# Side chains at the interface of a dodecin minibinder

The target was the bacterial flavoprotein dodecin.

Target sequence: MSKSFEVIERVGISTESISEAIKSVLKEANEEKPVAWFEVVEQRGRLTSDGSVEFQVKIKIGRKL

Starting minibinder: SNKSLDELQDEFLELLKKVADPDEYEVFKDKKNLEEFLRSNAEYLEDLKDFLRSMFKGFGVSDKDFEKLFKIMKKYVKKLQ

In silico complex, binder last:
């Protein structure tokens, strides 16, 4: 019987908003293993070559093993 | 009508204990973990409602009971302002 969790860090990316970047990475992580906990730890932006802003978030995600 | 942050955490955990499968919400049993969760996600709480509903459904929480839990989370986050 296993009652451990893994904690992973993922970066979510969106040209729409920080909220969309968060939701995108959480959906992908949850499809792999059920997400039980998460924490947004960092927010960044960069200017892409076409002049738009790319929002980036780093998220700690807790998942059951 | 003006509950403290600690009272809101207690209200949340008492409800969660009643409505969730006991094996599924282990991370939130620790009030420190609950506080970190709410504080770190406070700015985006409303945007994350649908994802949170799905996550708590995985804990065995009905949509109706999730609405009650989410209301407490909103009160907590509002008080952080």
């Amino acid at each position: 019987m296993s009652k451990s969790f893994e904690v992973i860090e993922r970066v979510g990316i969106s040209t729409e908003s920080i909220s969309e970047a968060i939701k995108s990475v959480l959906k992908e992580a949850n499809e792999e293993k059920p997400v039980a906990w998460f924490e947004v730890v960092e927010q960044r932006g960069r200017l892409t070559s076409d002049g738009s802003v790319e929002f980036q978030v780093k998220i700690k995600i807790g998942r059951k093993l | 009508s003006n509950k403290s942050l600690d009272e809101l955490q207690d209200e949340f955990l008492e409800l969660l204990k009643k409505v969730a499968d006991p094996d599924e919400y282990e991370v939130f049993k620790d009030k420190k973990n609950l506080e970190e969760f709410l504080r770190s996600n406070a700015e985006y709480l409303e945007d994350l409602k649908d994802f949170l509903r799905s996550m708590f459904k995985g804990f065995g929480v009905s949509d109706k009971d999730f609405e009650k839990l989410f209301k407490i989370m909103k009160k907590y986050v509002k008080k952080l302002q």

All structures, gains, losses and neutral effects described here were computed, not measured.

## The binder's contacts around target Trp37 and Phe38

The first variant combined Ser40Lys and Met55Trp and was predicted to be tolerated. In binder helix 3, Lys40 added a salt bridge to target Glu39, which serine had only rested against. In helix 4, Trp55 hydrogen-bonded to the backbone of target Val35 and exchanged methionine's contact with target Ala36 for Trp37. Binder residues 24, 27 and 28 lost contacts, however, perhaps cancelling these gains. The starting sequence remained the working design.

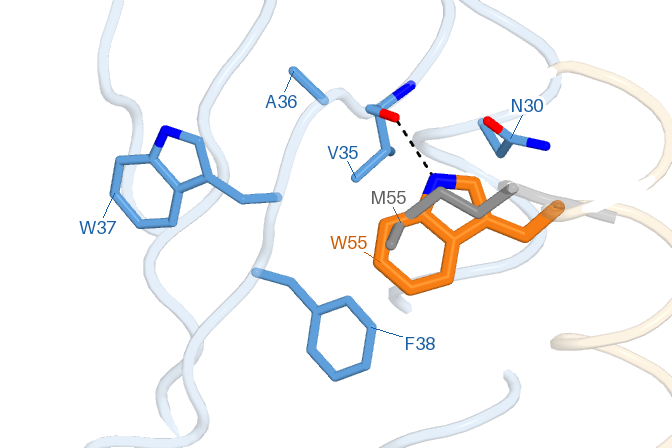
Met55Trp beside target Asn30 and Val35 to Phe38, with the old side chain gray, the new one orange and target residues blue. These views use one predicted model apiece and draw its polar contacts as dashes; only those that persist from model to model count as bonds in the text.

Phe51Gln with Met55Val was predicted to be damaging. Both original helix 4 residues had covered target Val35 and Phe38, with Phe51 also reaching target Leu26 and Asn30. The variant could not be placed reliably, leaving its contacts unknown. A polar glutamine and a short valine probably covered this largely nonpolar patch poorly.

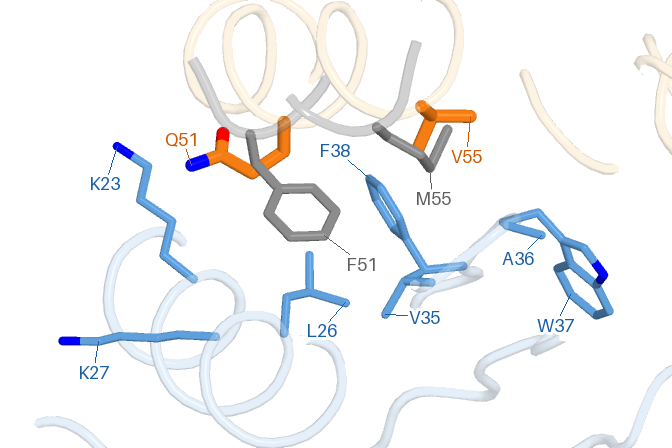
Phe51Gln and Met55Val near target Leu26, Val35 and Phe38.

Pairing Val27Met with Met55Val was also predicted to be damaging. Val27, in binder helix 2, had lain against target Phe5 and Trp37, and again no dependable pose emerged. The recurrence of Met55Val cast suspicion on valine, whose branching suits helices poorly, but that mutation was never tried alone.

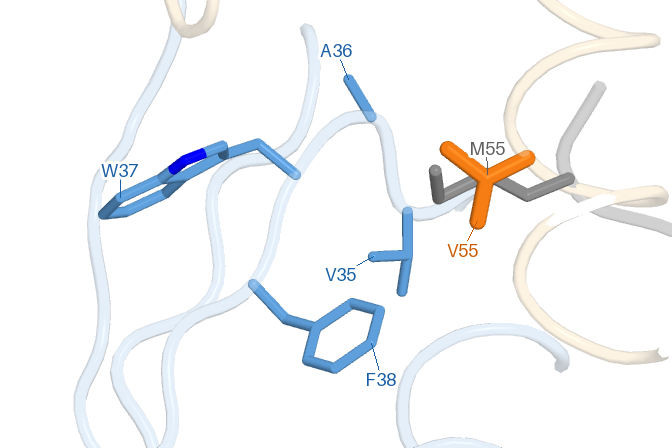
Met55Val beside target Val35, Ala36, Trp37 and Phe38.

For Val27Leu with Leu48Met, the predicted effect was damaging. Leu48 in binder helix 4 had sat against target Ile22 and Phe38. Both mutations preserved hydrophobic character, yet the binding arrangement became uncertain, suggesting that shape mattered at one or both sites.

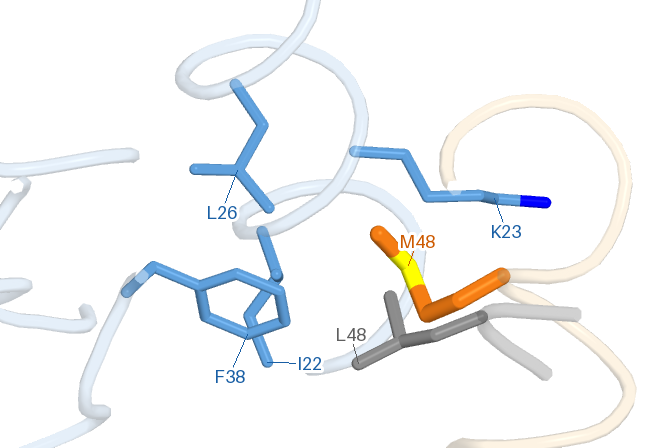
Leu48Met among target Ile22, Lys23, Leu26 and Phe38.

Asp23Val and Phe28Tyr together were predicted to be damaging. The binder's loop residue Asp23 had grazed target Lys3 and Lys64, while Phe28 in helix 2 had met target Trp37. Removing a negative charge near lysines or adding a hydroxyl to an aromatic contact could each have been costly, but there was no trustworthy pose to consult. The working design was still the starting sequence.

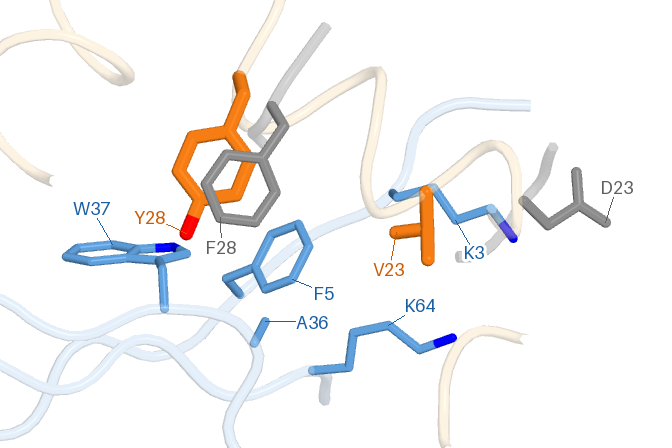
Asp23Val and Phe28Tyr with target Lys3, Phe5, Trp37 and Lys64.

## The polar margins of the interface

Ser54Glu with Gly58Asn, both in binder helix 4, was predicted to be advantageous. Ser54 had brushed target Asn30, whereas Glu54 made no persistent contact. Asn58 came lightly against target Asn30 and Pro34, where glycine had offered nothing steady, and binder Asp23 settled against target Lys3. These small changes explained little, though replacing a flexible glycine may have steadied the helix. Both mutations entered the working design, their separate contributions unknown.

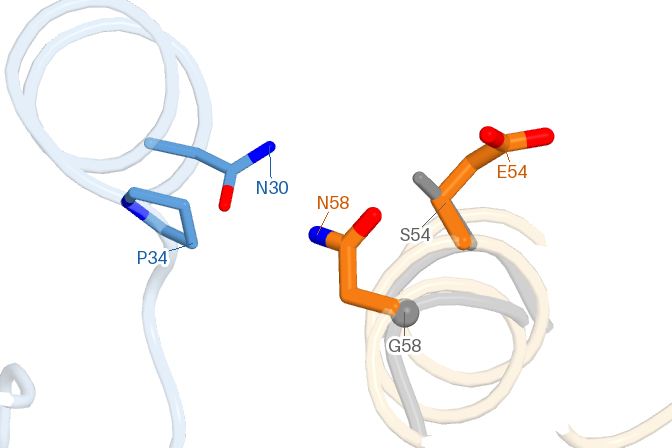
Ser54Glu and Gly58Asn near target Asn30 and Pro34.

Glu36Arg, in binder helix 3, was predicted to be advantageous as well. Glutamate had placed a negative charge close to target Glu39. Arginine instead lay against both Glu39 and Trp37 of the target, although binder Asp23 lost its contact with target Lys3. Relief of charge repulsion was a likely explanation, and Arg36 was carried forward.

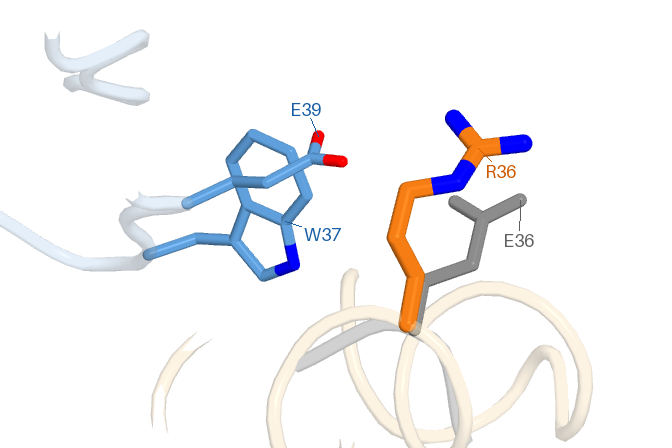
Glu36Arg beside target Trp37 and Glu39.

The next variant, Glu24Phe with Ser40Tyr, was predicted to be tolerated. Binder loop position 24 traded a salt bridge to target Lys64 for contact with target Ala36, while Tyr40 leaned on target Glu39 as serine had. Binder Asp23 took over the bridge and Arg36 formed one with target Glu39, but binder Phe28 left target Trp37. The exchanges apparently balanced, and neither mutation was kept.

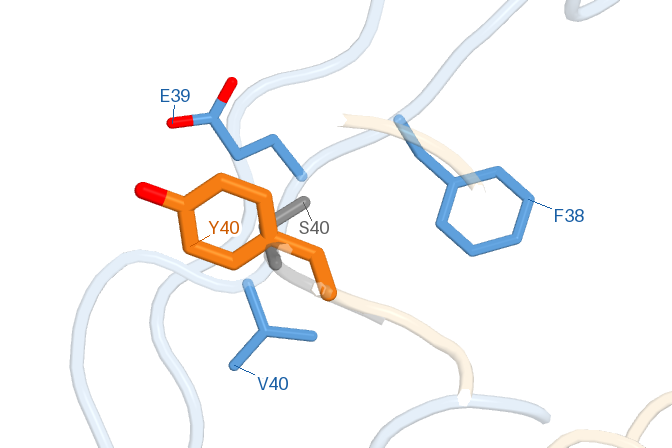
Ser40Tyr alongside target Phe38, Glu39 and Val40.

## Where the target's helix meets its strand

Tyr44Phe was predicted to be damaging. This binder loop tyrosine had contacted target Ile18, Ile22 and Gln43 and hydrogen-bonded to Gln43. Phenylalanine preserved the packing but lost the bond, and binder Asn41 lost its hydrogen bonds to the backbone of target Phe38 and Val40. A new bond from binder Glu43 to target Gln43 seemed insufficient compensation, and tyrosine stayed.

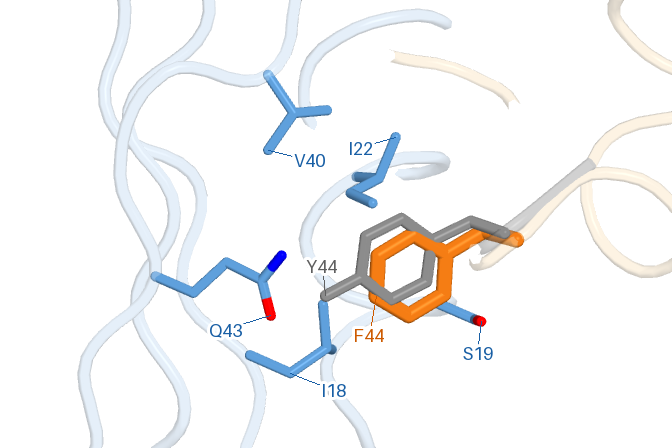
Tyr44Phe among target Ile18, Ser19, Ile22 and Gln43.

When Asn41Val accompanied Tyr44Phe, the pair was predicted to be tolerated. Val41, in binder helix 3, touched target Phe38 without asparagine's hydrogen bonds, and Phe44 reached target Val40. Binder Ser40 bonded to the backbone of that same valine, and Arg36 formed a salt bridge with target Glu39. Since Tyr44Phe alone had been unfavorable, Val41 appeared to offset its cost, perhaps because a nonpolar group suited the site. The working design did not change.

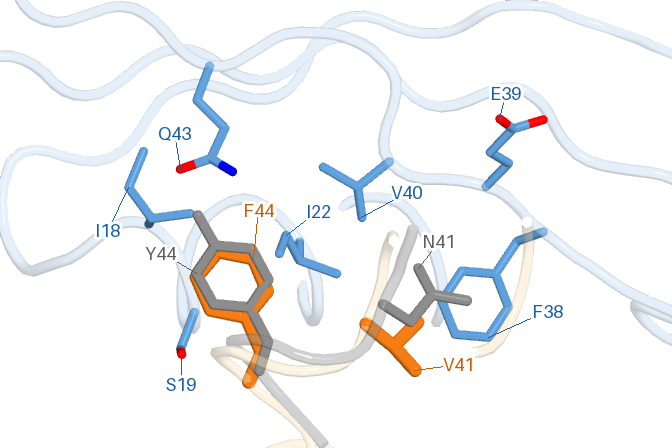
Asn41Val and Tyr44Phe with target Ile18, Ile22, Phe38, Val40 and Gln43.

Leu48Trp was predicted to be severely damaging. Leucine had fitted against target Ile22 and Phe38, and with tryptophan the binder had no well-defined placement. The large indole ring was probably too bulky for this space, so Leu48 was retained.

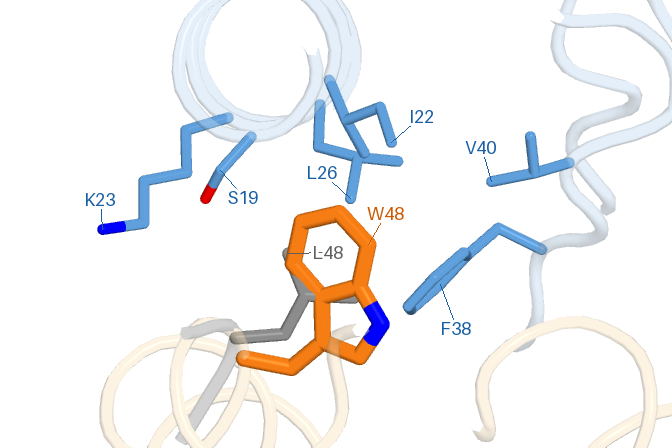
Leu48Trp near target Ile22, Lys23, Leu26 and Phe38.

## The binder's loop and second helix

On its own, Glu24Leu was predicted to be tolerated. Like phenylalanine before it, leucine gave up the salt bridge to target Lys64 and met target Ala36, while binder Asp23 paired with the lysine. Binder Asn41 lost its bonds to the target backbone as Ser40 gained one. The charge at position 24 thus seemed dispensable, but leucine offered no advantage and was not adopted.

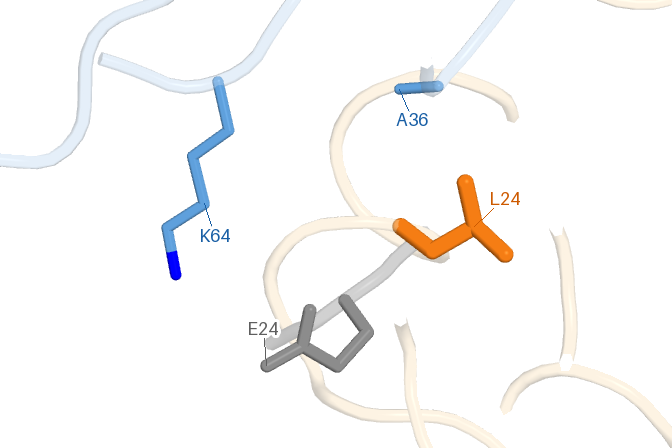
Glu24Leu with target Ala36 and Lys64.

At the same position, Glu24Pro was predicted to be strongly damaging. Proline made no lasting target contact. Binder Asp23 again bridged to target Lys64 and binder Asn41 again lost its hydrogen bonds, but both changes had also occurred with leucine and could not alone explain the difference. Proline's constrained backbone may have distorted the loop leading into helix 2. Glu24 stayed.

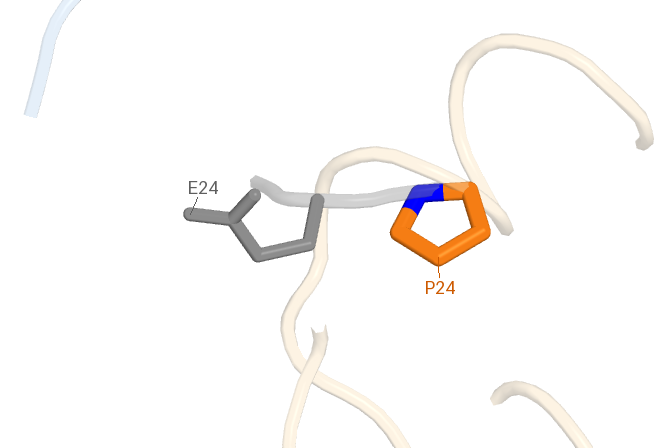
Glu24Pro, with the old binder laid onto the new pose and no target residue close enough to draw.

The prediction for Phe28Leu was also strongly damaging. Phenylalanine had rested on target Trp37, whereas leucine met target Ala36. Binder Val27 and Phe37 lost their hold on the tryptophan too, although binder Asn33 gained contact with it. The Phe28 ring may therefore have organized a whole cluster of side chains around target Trp37.

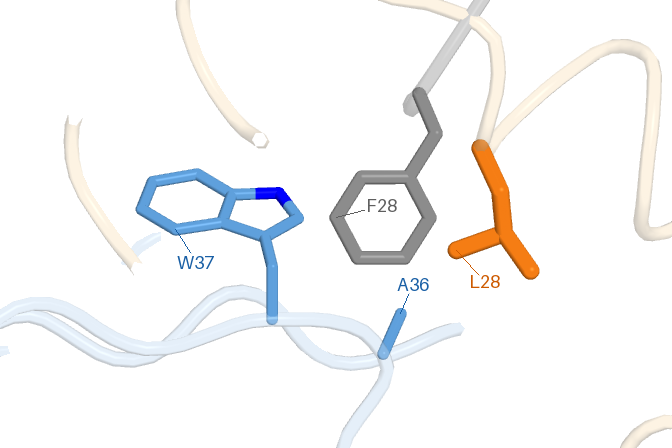
Phe28Leu beside target Ala36 and Trp37.

Phe28Trp was predicted to be damaging, though less so than leucine. The larger ring maintained contact with target Trp37, but binder Val27 and Phe37 again lost theirs. Aromatic character apparently preserved part of the arrangement, while the extra bulk may have displaced its neighbors. The working design kept Phe28.

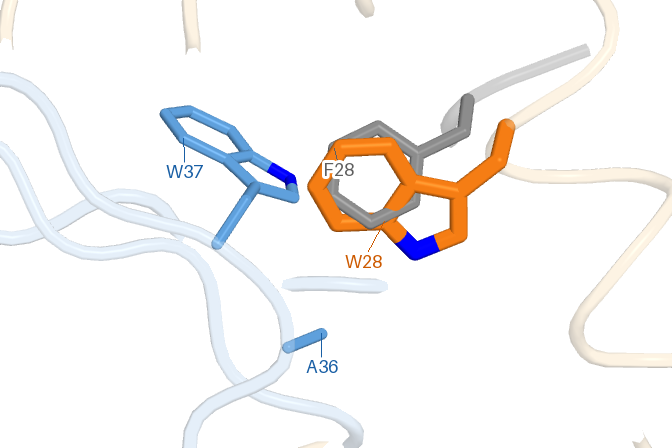
Phe28Trp beside target Ala36 and Trp37.

## The binder's third helix against target Phe38

Asn41Met was predicted to be strongly advantageous. Methionine kept the contact with target Phe38 while giving up asparagine's hydrogen bonds to the target backbone. Binder Ser40 now nestled against target Val40 and bonded to its backbone, and binder Leu48 reached target Lys23. Similar secondary contacts had appeared in neutral variants, so the likelier cause was the fit of a flexible, nonpolar side chain against the aromatic ring. Burying an amide also costs interactions with water, which its hydrogen bonds may not repay. Met41 joined the working design.

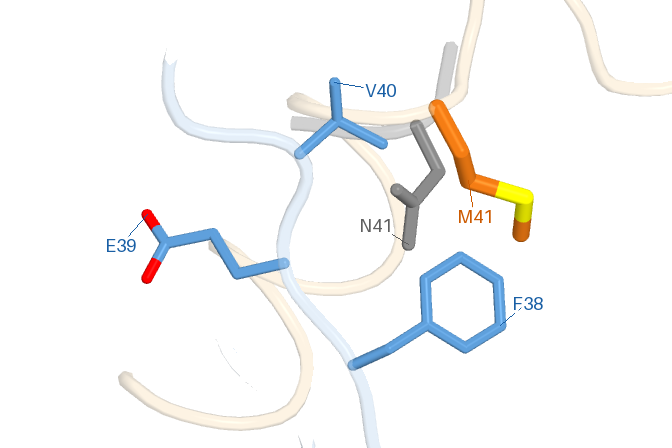
Asn41Met against target Phe38, Glu39 and Val40.

Against this new working design, Met41Val was predicted to be severely damaging. Valine still touched target Phe38, but binder Asn33 lost a backbone hydrogen bond with target Trp37, and binder Phe37 lost contact with that residue. Binder Arg36 gained a salt bridge to target Glu39 while approaching the like charge of target Lys60. Nonpolar character alone seemed insufficient without methionine's reach, and Met41 was retained.

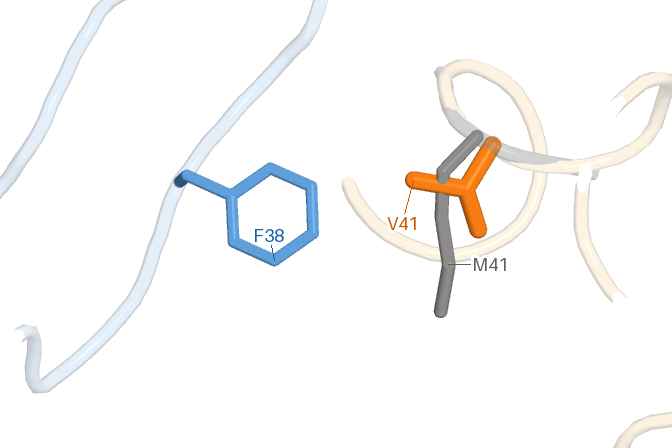
Met41Val beside target Phe38.

## The interface as a whole

The best design overall carried Glu36Arg, Asn41Met, Ser54Glu and Gly58Asn. Together they were predicted to be strongly advantageous over the start, with a confidently modelled interface.

Final sequence: SNKSLDELQDEFLELLKKVADPDEYEVFKDKKNLERFLRSMAEYLEDLKDFLREMFKNFGVSDKDFEKLFKIMKKYVKKLQ

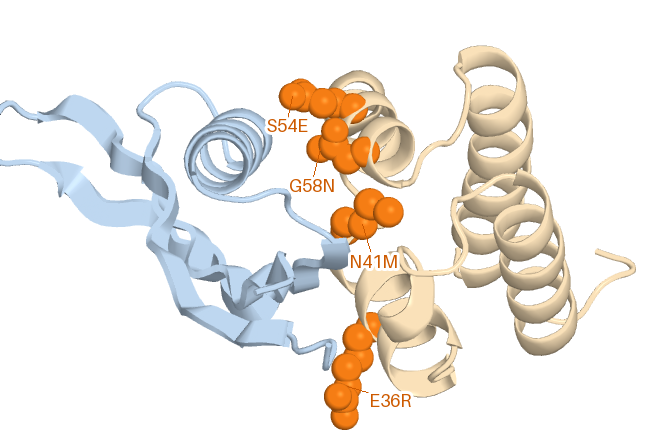
The final complex, with the target pale blue, the binder pale orange and side chains that differ from the start as orange spheres.

The predictions favored a binder that covered target Trp37 and Phe38 with closely fitted nonpolar side chains. Binder Val27, Phe28 and Phe37 surrounded the tryptophan, while Phe37, Met41, Leu48, Phe51, Leu52 and Met55 met the phenylalanine. Single mutations supported methionine at 41, phenylalanine at 28 and leucine over tryptophan at 48. The evidence for positions 27, 51 and 55 came only from pairs, and positions 37 and 52 were never varied.

Around this core, the predictions favored tyrosine at binder position 44 to bond with target Gln43, arginine at 36 beside target Glu39, and the Glu54 and Asn58 pair. Position 24 accepted leucine or phenylalanine, and position 40 accepted larger residues in paired variants. The choices to avoid were proline at 24, a negative charge at 36, a short side chain at 41, great bulk at 48, and substitutions that loosened the cluster around target Trp37.